# Redesigning a nanobody against a Paenibacillus Ig domain protein

The target is an Ig domain protein from Paenibacillus illinoisensis.

Target sequence: MVAFTLNNVGAAQAVVGGKYDASTKMFEFNMQQNGMFGVLGVNVAFKDLINVNWAVEGIEALAARGAIEGTGAGEFNPTSQVTRAEFLKTLMNSFDLLDETAKPSFSDVKEGTWYSTTIASAHKLGIVKGNADGSFGPNEPITREEMAVMIYRLAGNLNVTLPSEGEEVSAKFADLKNLSLESSAAIEAVRKGGLITGMPDGRFDPKGQTTRAQAVTVIYRLLTNLEK

Starting nanobody, numbered sequentially along the chain like the target: QVQLQESGGGLVQAGGSLRLSCAASGNVDSILMTGWYRQAPGKEREFVAGIRGRSTVYADSVKGRFTISRDNAKNTVYLQMNSLKPEDTAVYYCAALDRDTYYDYWGQGTQVTVSS

Predicted starting complex, target first:
């Protein structure tokens, strides 16, 4: 079940957050704007989720909100690597942070592409900064460090509380040396609550890549933490 | 543009305490967050703690023993280090993140030595 509001042009937009209370049969959500609101039951199913049962709830919830889409033919491709633009779109849509007035400022982000508004909105909000050469790299696989930094910036800039439960067993990761201050802080912040966990071999693997199922699960955990 | 000066290091017995200070000067309004790193002899530099607004984060090796705090009136960040161990021996560096460039400014470091 997903709450919706109408945007400035009359199209439905999913409301950030929300939960169903079966005992009262009521849907609760945080209002971010005045306007018309409705509740719509959305049924989203994908045929290729059998080996990612741990991610099904998050995939279906975020797909129903329009935060992420399947790849066609009833498939999600849960084990495919996620790009920087795909992760950012899922994150920004999950928090309803798109600003249609935002203008792209990166050399490799053209107006009219599916990710241009997402990247421009995120840049305006300070969630992304781009590369030193003026590029963003929208089609590059996202790294675990980059996910941590985007989440950390979102939390700090928009006062979103990060989960603190589910902390891993004590792990001094050997591979966090010589990271920037922001990357170091971001990794510690997201690891403590189990949003992005360490590897079995005791590393964080900051340059490691993430599947679509893993990325959705991270964002879903963050959203469900807000509903407390 | 931003200068950072650490102080408060020294020699202390295991189990003891020290408070490090990181005083910022210059364009201090550009600082988004401040943190502490340390580097033991022959080792790579490692993150210790960071503060951004009221939010703090700590490396697991110091959590519960070290506290980072900020005095905005003095443009100074502190690292209170309690229950010190010989493995805490290192040069401690202050770093500050510029909000506009995302460049990290660094202090020159202060030596902390914990005797067994």
């Amino acid at each position: 079940m997903v709450a919706f509001t109408l945007n400035n042009v009359g199209a439905a937009q999913a409301v950030v957050g929300g939960k169903y209370d079966a005992s009262t049969k009521m849907f609760e959500f945080n209002m971010q704007q005045n306007g018309m609101f409705g509740v719509l039951g959305v049924n989203v199913a994908f045929k290729d989720l059998i080996n990612v049962n741990w991610a099904v709830e998050g995939i279906e919830a975020l797909a129903a909100r329009g935060a992420i889409e399947g790849t066609g033919a009833g498939e999600f491709n849960p084990t495919s690597q996620v790009t920087r633009a795909e992760f950012l779109k899922t994150l920004m849509n999950s928090f309803d942070l798109l600003d249609e007035t935002a203008k792209p400022s990166f050399s490799d982000v053209k107006e009219g592409t599916w990710y241009s508004t997402t990247i421009a909105s995120a840049h305006k909000l300070g969630i992304v900064k781009g590369n030193a050469d003026g590029s963003f790299g929208p089609n590059e696989p996202i790294t675990r460090e980059e996910m941590a930094v985007m989440i950390y910036r979102l939390a700090g800039n928009l006062n979103v509380t990060l989960p603190s439960e589910g902390e891993e067993v004590s792990a001094k990761f050997a591979d966090l040396k010589n990271l920037s201050l922001e990357s170091s802080a971001a990794i510690e912040a997201v690891r403590k609550g189990g949003l992005i966990t360490g590897m079995p071999d005791g590393r964080f693997d900051p340059k490691g890549q993430t599947t679509r199922a893993q990325a959705v699960t991270v964002i879903y955990r963050l959203l469900t933490n807000l509903e407390k | 543009q931003v200068q950072l000066q650490e102080s408060g290091g020294g020699l202390v017995q295991a189990g003891g305490s020290l408070r490090l200070s990181c005083a910022a000067s210059g364009n201090v309004d550009s600082i988004l967050m401040t943190g502490w790193y340390r580097q033991a002899p022959g080792k790579e530099r490692e993150f210790v703690a960071g503060i951004r607004g009221r939010s703090t984060v700590y490396a697991d090796s110091v959590k519960g023993r070290f506290t980072i705090s900020r005095d905005n009136a003095k443009n100074t960040v502190y690292l209170q280090m309690n229950s010190l161990k010989p493995e805490d021996t290192a040069v401690y560096y202050c770093a500050a993140l510029d909000r506009d460039t995302y460049y990290d400014y660094w202090g020159q470091g202060t030596q902390v030595t914990v005797s067994s």

All structures and binding outcomes here are predictions, and none has been checked by experiment.

## Variant 1: Met33Phe

Met33Phe sends computed binding sharply down from the starting nanobody, which serves as the first template. Met33, in the binder's CDR1, rests against target Tyr152, Leu181 and Ala185. With phenylalanine there, the complex cannot be modelled reliably. Both side chains are hydrophobic, so shape is the likely problem: a broad, rigid ring may not fit where a flexible chain does.

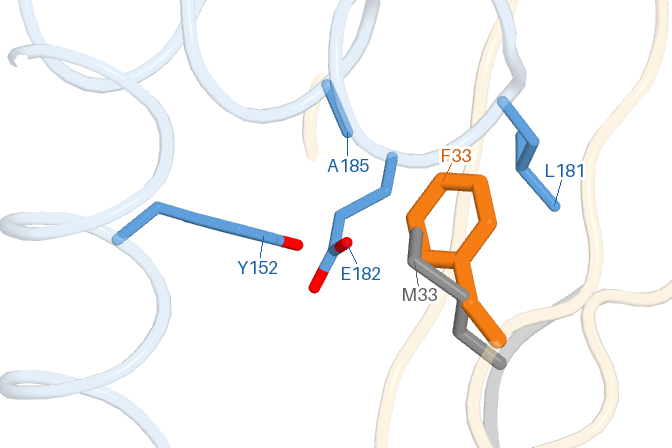
Met33Phe overlaid on the template's pose near target Tyr152, Leu181, Glu182 and Ala185, with the old side chain gray, the new one orange and target residues blue. Throughout, dashed lines are the polar contacts of just the one model drawn; the text counts only contacts that most of the models share.

## Variant 2: Met33Val

With Met33Val, computed binding also drops steeply, and no dependable arrangement of the two proteins emerges. Valine is much shorter than methionine and may fail to fill the space beside target Tyr152, Leu181 and Ala185. The position appears sensitive to too little bulk as well as too much. The template stays as it is.

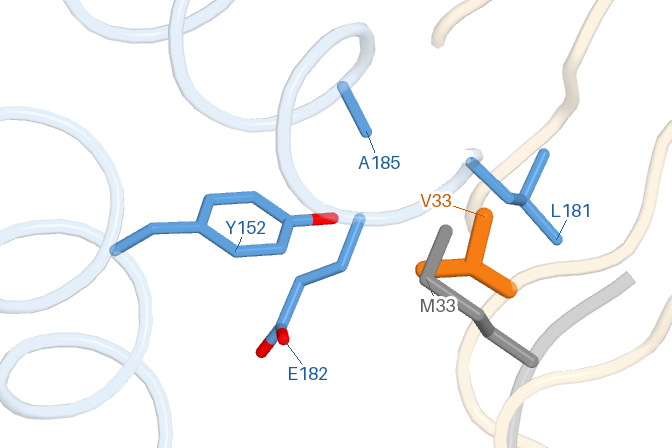
Met33Val beside target Tyr152, Leu181, Glu182 and Ala185.

## Variant 3: Met33Phe + Arg52Val + Leu97Gln + Tyr102Trp

Computed binding falls far below the template's with Met33Phe + Arg52Val + Leu97Gln + Tyr102Trp. In the template, CDR2 Arg52 lies against target Tyr152 and hydrogen-bonds to target Asn157. In CDR3, Leu97 meets target Glu182, while Tyr102 spans target Lys129, Arg153 and Glu182.

The variant's placement is too uncertain to reveal new contacts. Because Met33Phe causes a large loss alone, the result says little about the other three swaps.

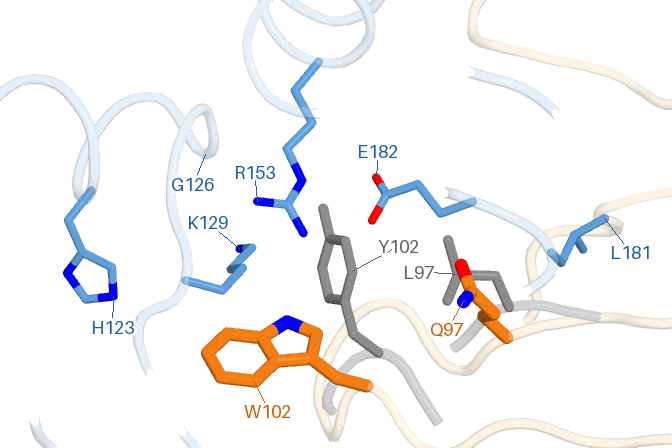
Tyr102Trp and Leu97Gln overlaid on the template's pose, near target Lys129, Arg153, Leu181 and Glu182.

## Variant 4: Met33Ile

Met33Ile raises computed binding and becomes the template. Isoleucine keeps the contacts with target Tyr152 and Leu181 and exchanges target Ala185 for Glu182. One carbon larger than valine and less bulky than phenylalanine, it plausibly fills this space without crowding it.

The effects spread beyond the swap. The backbone of binder Thr56 gains a hydrogen bond to target Lys192, and binder Asp60 no longer sits near the like charge of target Glu188. Either could help, although binder Tyr102 also loses contact with target Arg153.

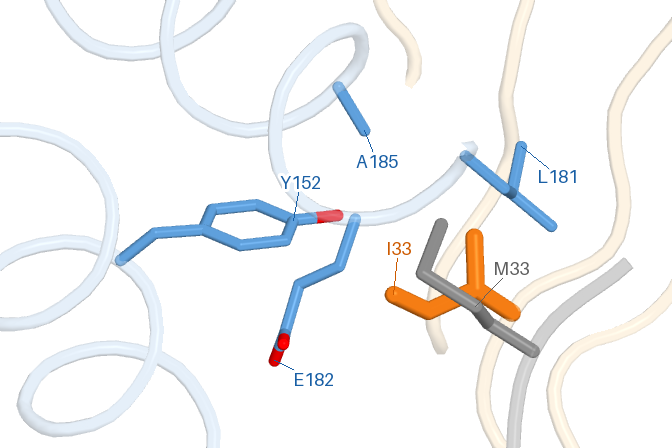
Met33Ile among target Tyr152, Leu181, Glu182 and Ala185.

## Variant 5: Ile33Leu + Tyr58Phe

Ile33Leu + Tyr58Phe brings computed binding down, so the pair is set aside. Leucine holds on to target Leu181 and Glu182 and picks up Ala185, but loses Tyr152. Binder position 58, in CDR2, only grazes target Glu188 with or without its hydroxyl. Elsewhere, binder Lys63 gains a salt bridge to target Glu168.

Losing the contact with the target's aromatic ring could be the cost, but the two swaps cannot be separated here.

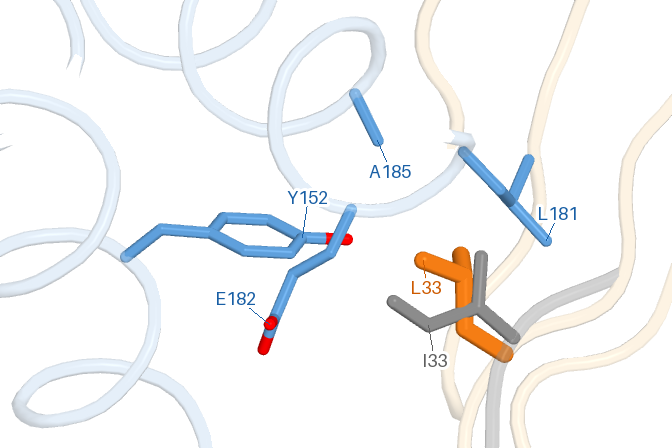
Ile33Leu with target Tyr152, Leu181, Glu182 and Ala185.

## Variant 6: Ile33Leu + Arg99Tyr

Computed binding goes up with Ile33Leu + Arg99Tyr, and both swaps enter the template. Leu33 again trades target Tyr152 for Ala185. In CDR3, Arg99 has no lasting contact with the target, whereas Tyr99 lies against target Glu182 and hydrogen-bonds to it. Tyrosine suits a glutamate in two ways: its ring can cover the carbon chain, and its hydroxyl can donate a hydrogen bond.

Binder Tyr102 also regains target Arg153. On the other hand, binder Asp60 is back near target Glu188, and binder Asp104 loses its hydrogen bond to the backbone of target Leu181. Tyr99 is a plausible source of the gain, though Arg99Tyr is not tested alone.

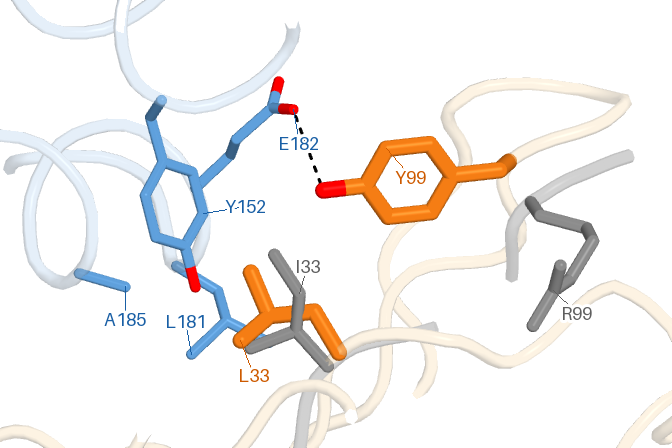
Ile33Leu and Arg99Tyr near target Tyr152, Leu181, Glu182 and Ala185.

## Variant 7: Ala59Asp + Tyr102Arg

Ala59Asp + Tyr102Arg lowers computed binding greatly and is discarded. It yields no trustworthy complex, so the clues come from the template. There, CDR2 Ala59 brushes target Glu188, and binder Tyr102 leans on target Lys129 and Arg153. The swaps would put an acid beside an acid and a base beside two bases, so repulsion at either site could explain the loss.

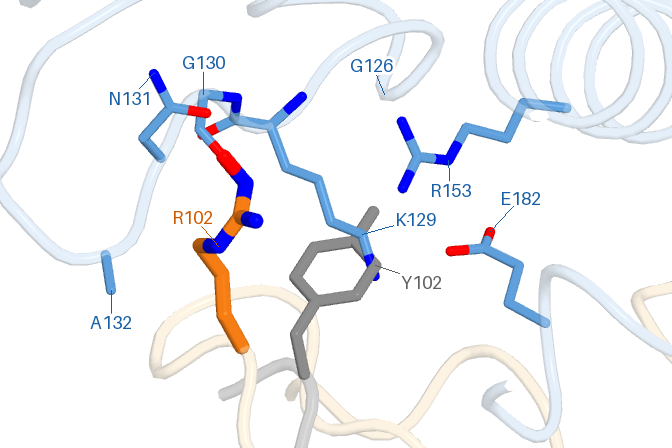
Tyr102Arg with nearby target residues, including Lys129, Arg153 and Glu182.

## Variant 8: Tyr58Phe + Ala59Gly + Tyr102Trp + Asp104Glu

Together, Tyr58Phe + Ala59Gly + Tyr102Trp + Asp104Glu push computed binding up, and all four are carried forward. Binder positions 58 and 59 still only skim target Glu188. Trp102 keeps the contacts with target Lys129 and Arg153, offering a larger aromatic face of the kind that positive side chains often favor. In CDR3, Asp104 makes only faint contact with target Ser180 and Leu181, while the longer Glu104 hydrogen-bonds to the Leu181 backbone.

In the binder's framework, Asp60 gains a hydrogen bond to the backbone of target Phe173, Lys63 forms a salt bridge with target Glu188, and Phe47 loses target Leu181. No single swap can take the credit.

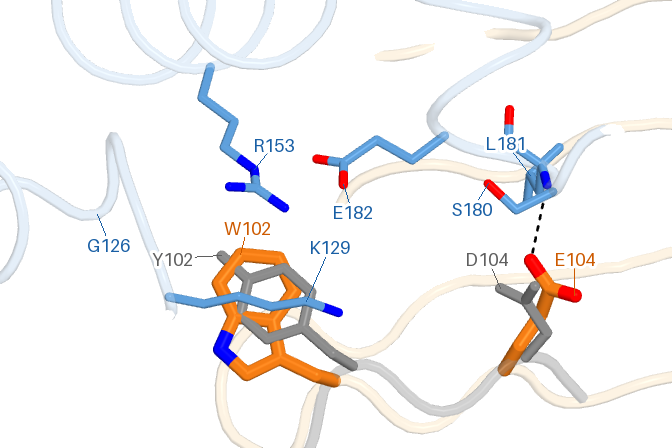
Tyr102Trp and Asp104Glu with target Lys129, Arg153, Ser180 and Leu181 among the residues drawn.

## Variant 9: Ser55Arg + Val57Gly + Phe58Ile + Glu104Asp

A large fall in computed binding follows Ser55Arg + Val57Gly + Phe58Ile + Glu104Asp, leaving the template unchanged. CDR2 Val57 covers target Ala185, Glu188 and Ala189, and glycine has no side chain to do that job. Shortening binder Glu104 may break its bond to the target backbone. Binder Ser55 and Phe58 have only glancing contacts, with target Tyr152 and Glu188 respectively. Without a reliable model of the variant, lost packing at position 57 remains one suspect among several.

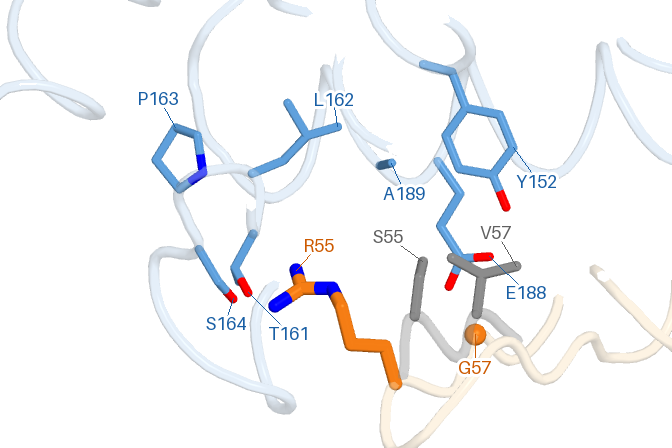
Val57Gly and Ser55Arg near target residues including Tyr152, Glu188 and Ala189.

## Variant 10: Arg52Glu

Arg52Glu alone drives computed binding far down, and the nanobody finds no convincing position on the target. In the template, Arg52 stretches along target Tyr152 and Gly156 and hydrogen-bonds to target Asn157. Glutamate is shorter, oppositely charged and unable to donate side-chain hydrogen bonds as arginine does. Any of these differences could matter, and Arg52 stays.

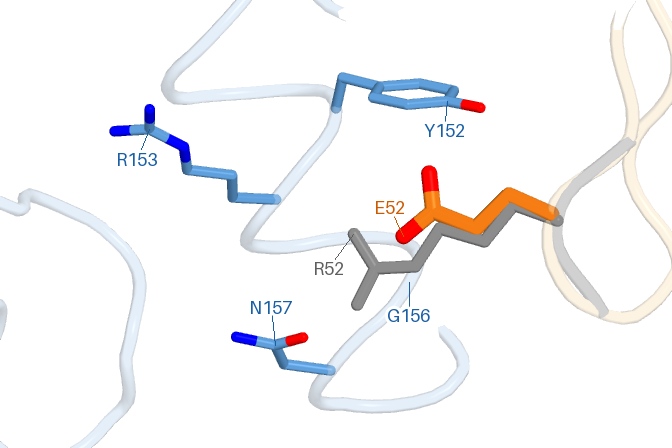
Arg52Glu overlaid on the template's pose beside target Tyr152, Arg153, Gly156 and Asn157.

## Variant 11: Leu33Phe + Ser55Tyr + Ala96Glu + Leu97Val

Computed binding plunges with Leu33Phe + Ser55Tyr + Ala96Glu + Leu97Val, and none of the swaps is kept. The template's Leu33 now nestles among target Tyr152, Leu181, Glu182 and Ala185, a site where phenylalanine has already fared badly. Ala96Glu brings a charge close to hydrophobic target Leu181, Ser55Tyr adds bulk near target Tyr152, and Leu97Val shortens a side chain that reaches target Glu182. The predicted complex is too uncertain to apportion blame.

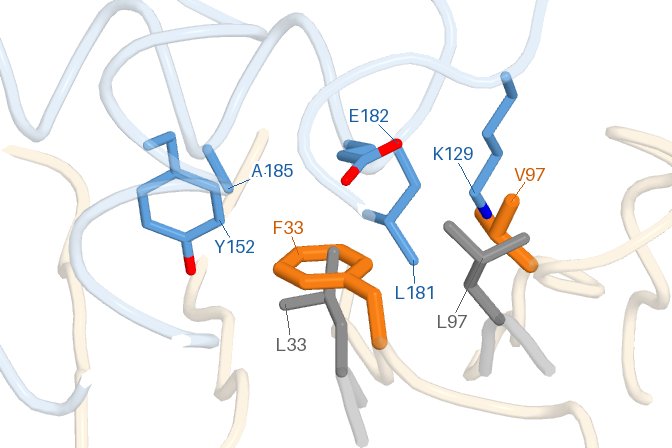
Leu33Phe and Leu97Val with target Lys129, Tyr152, Leu181, Glu182 and Ala185.

## Variant 12: Tyr99Leu

Tyr99Leu takes computed binding down by a wide margin. The tyrosine both covers target Glu182 and hydrogen-bonds to it, while leucine makes no persistent contact with the target. This single swap shows that Tyr99 matters to the prediction, though it cannot separate the ring's contribution from the hydroxyl's. The template keeps its tyrosine.

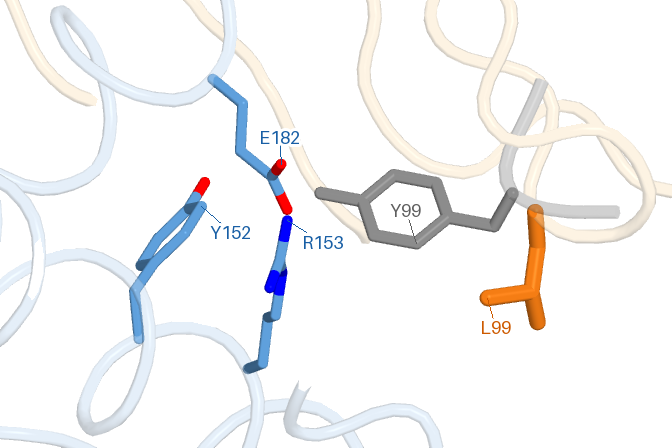
Tyr99Leu near target Tyr152, Arg153 and Glu182.

## Variant 13: Leu97Ile

With Leu97Ile, computed binding goes down, so leucine remains. Isoleucine retains target Glu182 and adds target Leu181. Binder Glu44 gains a salt bridge to target Lys177 and binder Phe47 recovers target Leu181, while binder Asp60 loses its bond to the backbone of target Phe173.

These contacts do not clearly explain the decline. Gaining contacts is no guarantee of a better predicted interface.

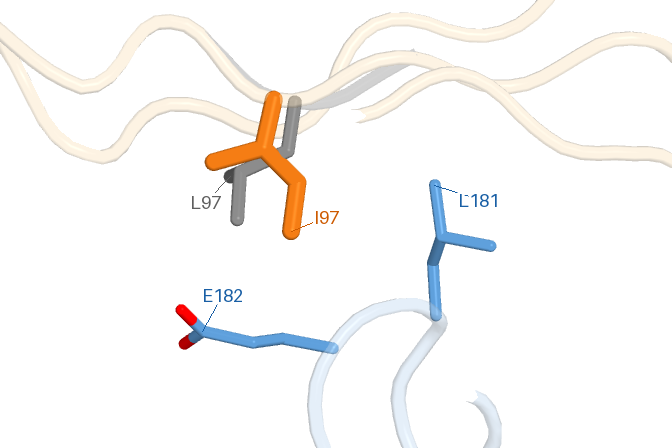
Leu97Ile beside target Leu181 and Glu182.

## Variant 14: Gly35Leu + Phe58Val + Gly59Val + Leu97Arg

Gly35Leu + Phe58Val + Gly59Val + Leu97Arg cuts computed binding severely and gives no credible bound structure. CDR1 Gly35 lies just within reach of target Leu181, so a leucine there may crowd it. Binder positions 58 and 59 are marginal neighbors of target Glu188, and changing them could disturb CDR2. Arginine at binder position 97 might seem a natural partner for target Glu182, but any such benefit fails to rescue this combination. The template stands.

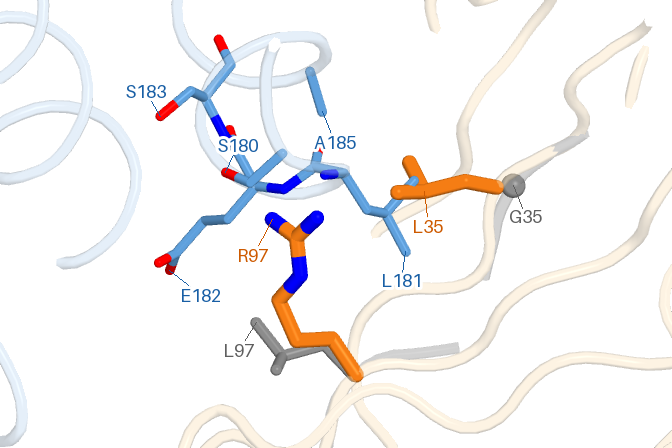
Leu97Arg and Gly35Leu overlaid on the template's pose, near target Ser180, Leu181, Glu182 and Ala185.

## Variant 15: Ala95Tyr

Computed binding sinks a long way with Ala95Tyr, which is not adopted. Ala95, at the start of CDR3, has only slight contact with target Leu181, and the variant cannot be placed on the target with confidence. A large ring probably obstructs Leu181 or disrupts the nanobody's own packing. Light contact need not mean there is room to spare.

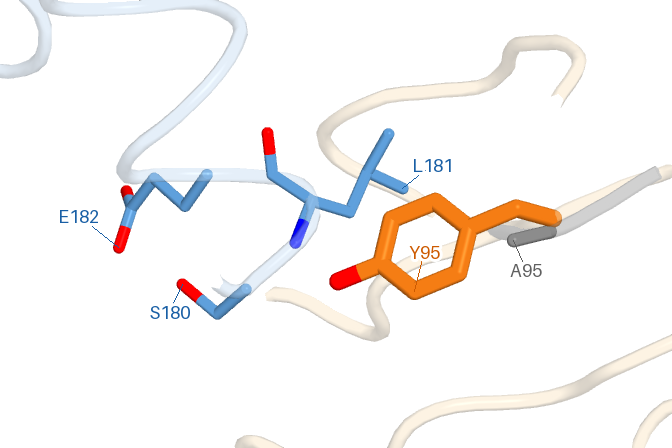
Ala95Tyr overlaid on the template's pose beside target Ser180, Leu181 and Glu182.

## Variant 16: Gly35Asp + Ser55Met + Phe58Leu + Ala96Val

For Gly35Asp + Ser55Met + Phe58Leu + Ala96Val, computed binding is far lower than the template's, and the bound structure is unresolved. All four original residues touch the target only lightly: Gly35 and Ala96 at target Leu181, Ser55 at target Tyr152, and Phe58 at target Glu188. Added charge and bulk around Leu181 is a reasonable explanation, but no swap is isolated, and none is retained.

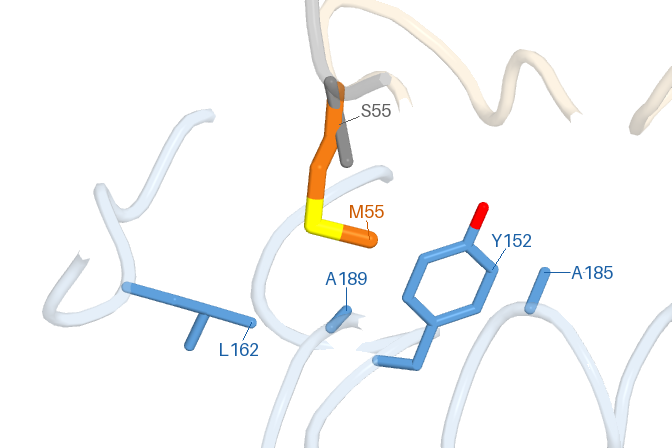
Ser55Met overlaid on the template's pose near target Tyr152, Leu162, Ala185 and Ala189.

## The resulting nanobody

The best design is variant 8, whose computed binding is far above the starting nanobody's. Relative to the start, it carries Met33Leu + Tyr58Phe + Ala59Gly + Arg99Tyr + Tyr102Trp + Asp104Glu, and its interface is predicted with confidence.

Final sequence: QVQLQESGGGLVQAGGSLRLSCAASGNVDSILLTGWYRQAPGKEREFVAGIRGRSTVFGDSVKGRFTISRDNAKNTVYLQMNSLKPEDTAVYYCAALDYDTWYEYWGQGTQVTVSS

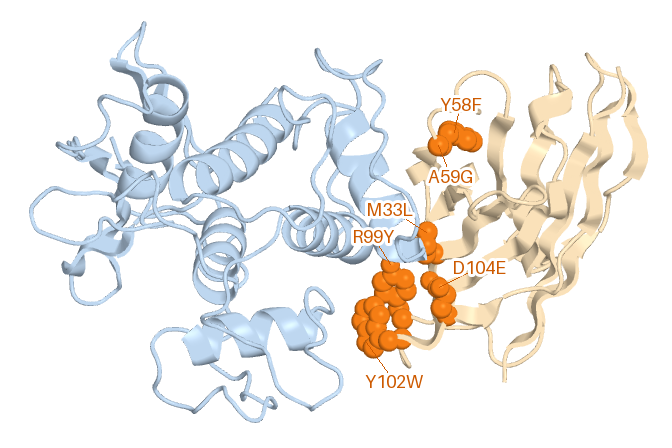
The final complex, with the target pale blue, the binder pale orange and the side chains that differ from the start shown as orange spheres.

## What this target wants from a binder

The predictions favor a close fit around target Leu181 and Glu182. Binder position 33 does best with a medium-sized aliphatic side chain, isoleucine or, alongside Tyr99, leucine. At binder position 97, leucine is preferred to isoleucine, and Tyr99 supplies both packing and a hydrogen bond to target Glu182. Binder Tyr37 and Glu104 hydrogen-bond to the neighboring target backbone, although Tyr37 is never varied.

Around this center, the favored design has a long hydrogen-bond donor, Arg52, reaching target Asn157, and an aromatic residue at position 102 against target Lys129 and Arg153. Binder Phe47 and Val57 cover the target helix around Glu188, while binder Thr56, Asp60 and Lys63 add polar links to target Lys192, Arg191 and Glu188 respectively. Apart from Arg52, these outer positions lack support from single swaps.

The predictions argue against phenylalanine or valine at binder position 33, glutamate at 52, tyrosine at 95 and leucine at 99. More tentatively, since the evidence comes from combined swaps, they favor keeping binder positions 35, 59 and 96 small and uncharged, retaining a side chain at 57, and avoiding positive charge at 102.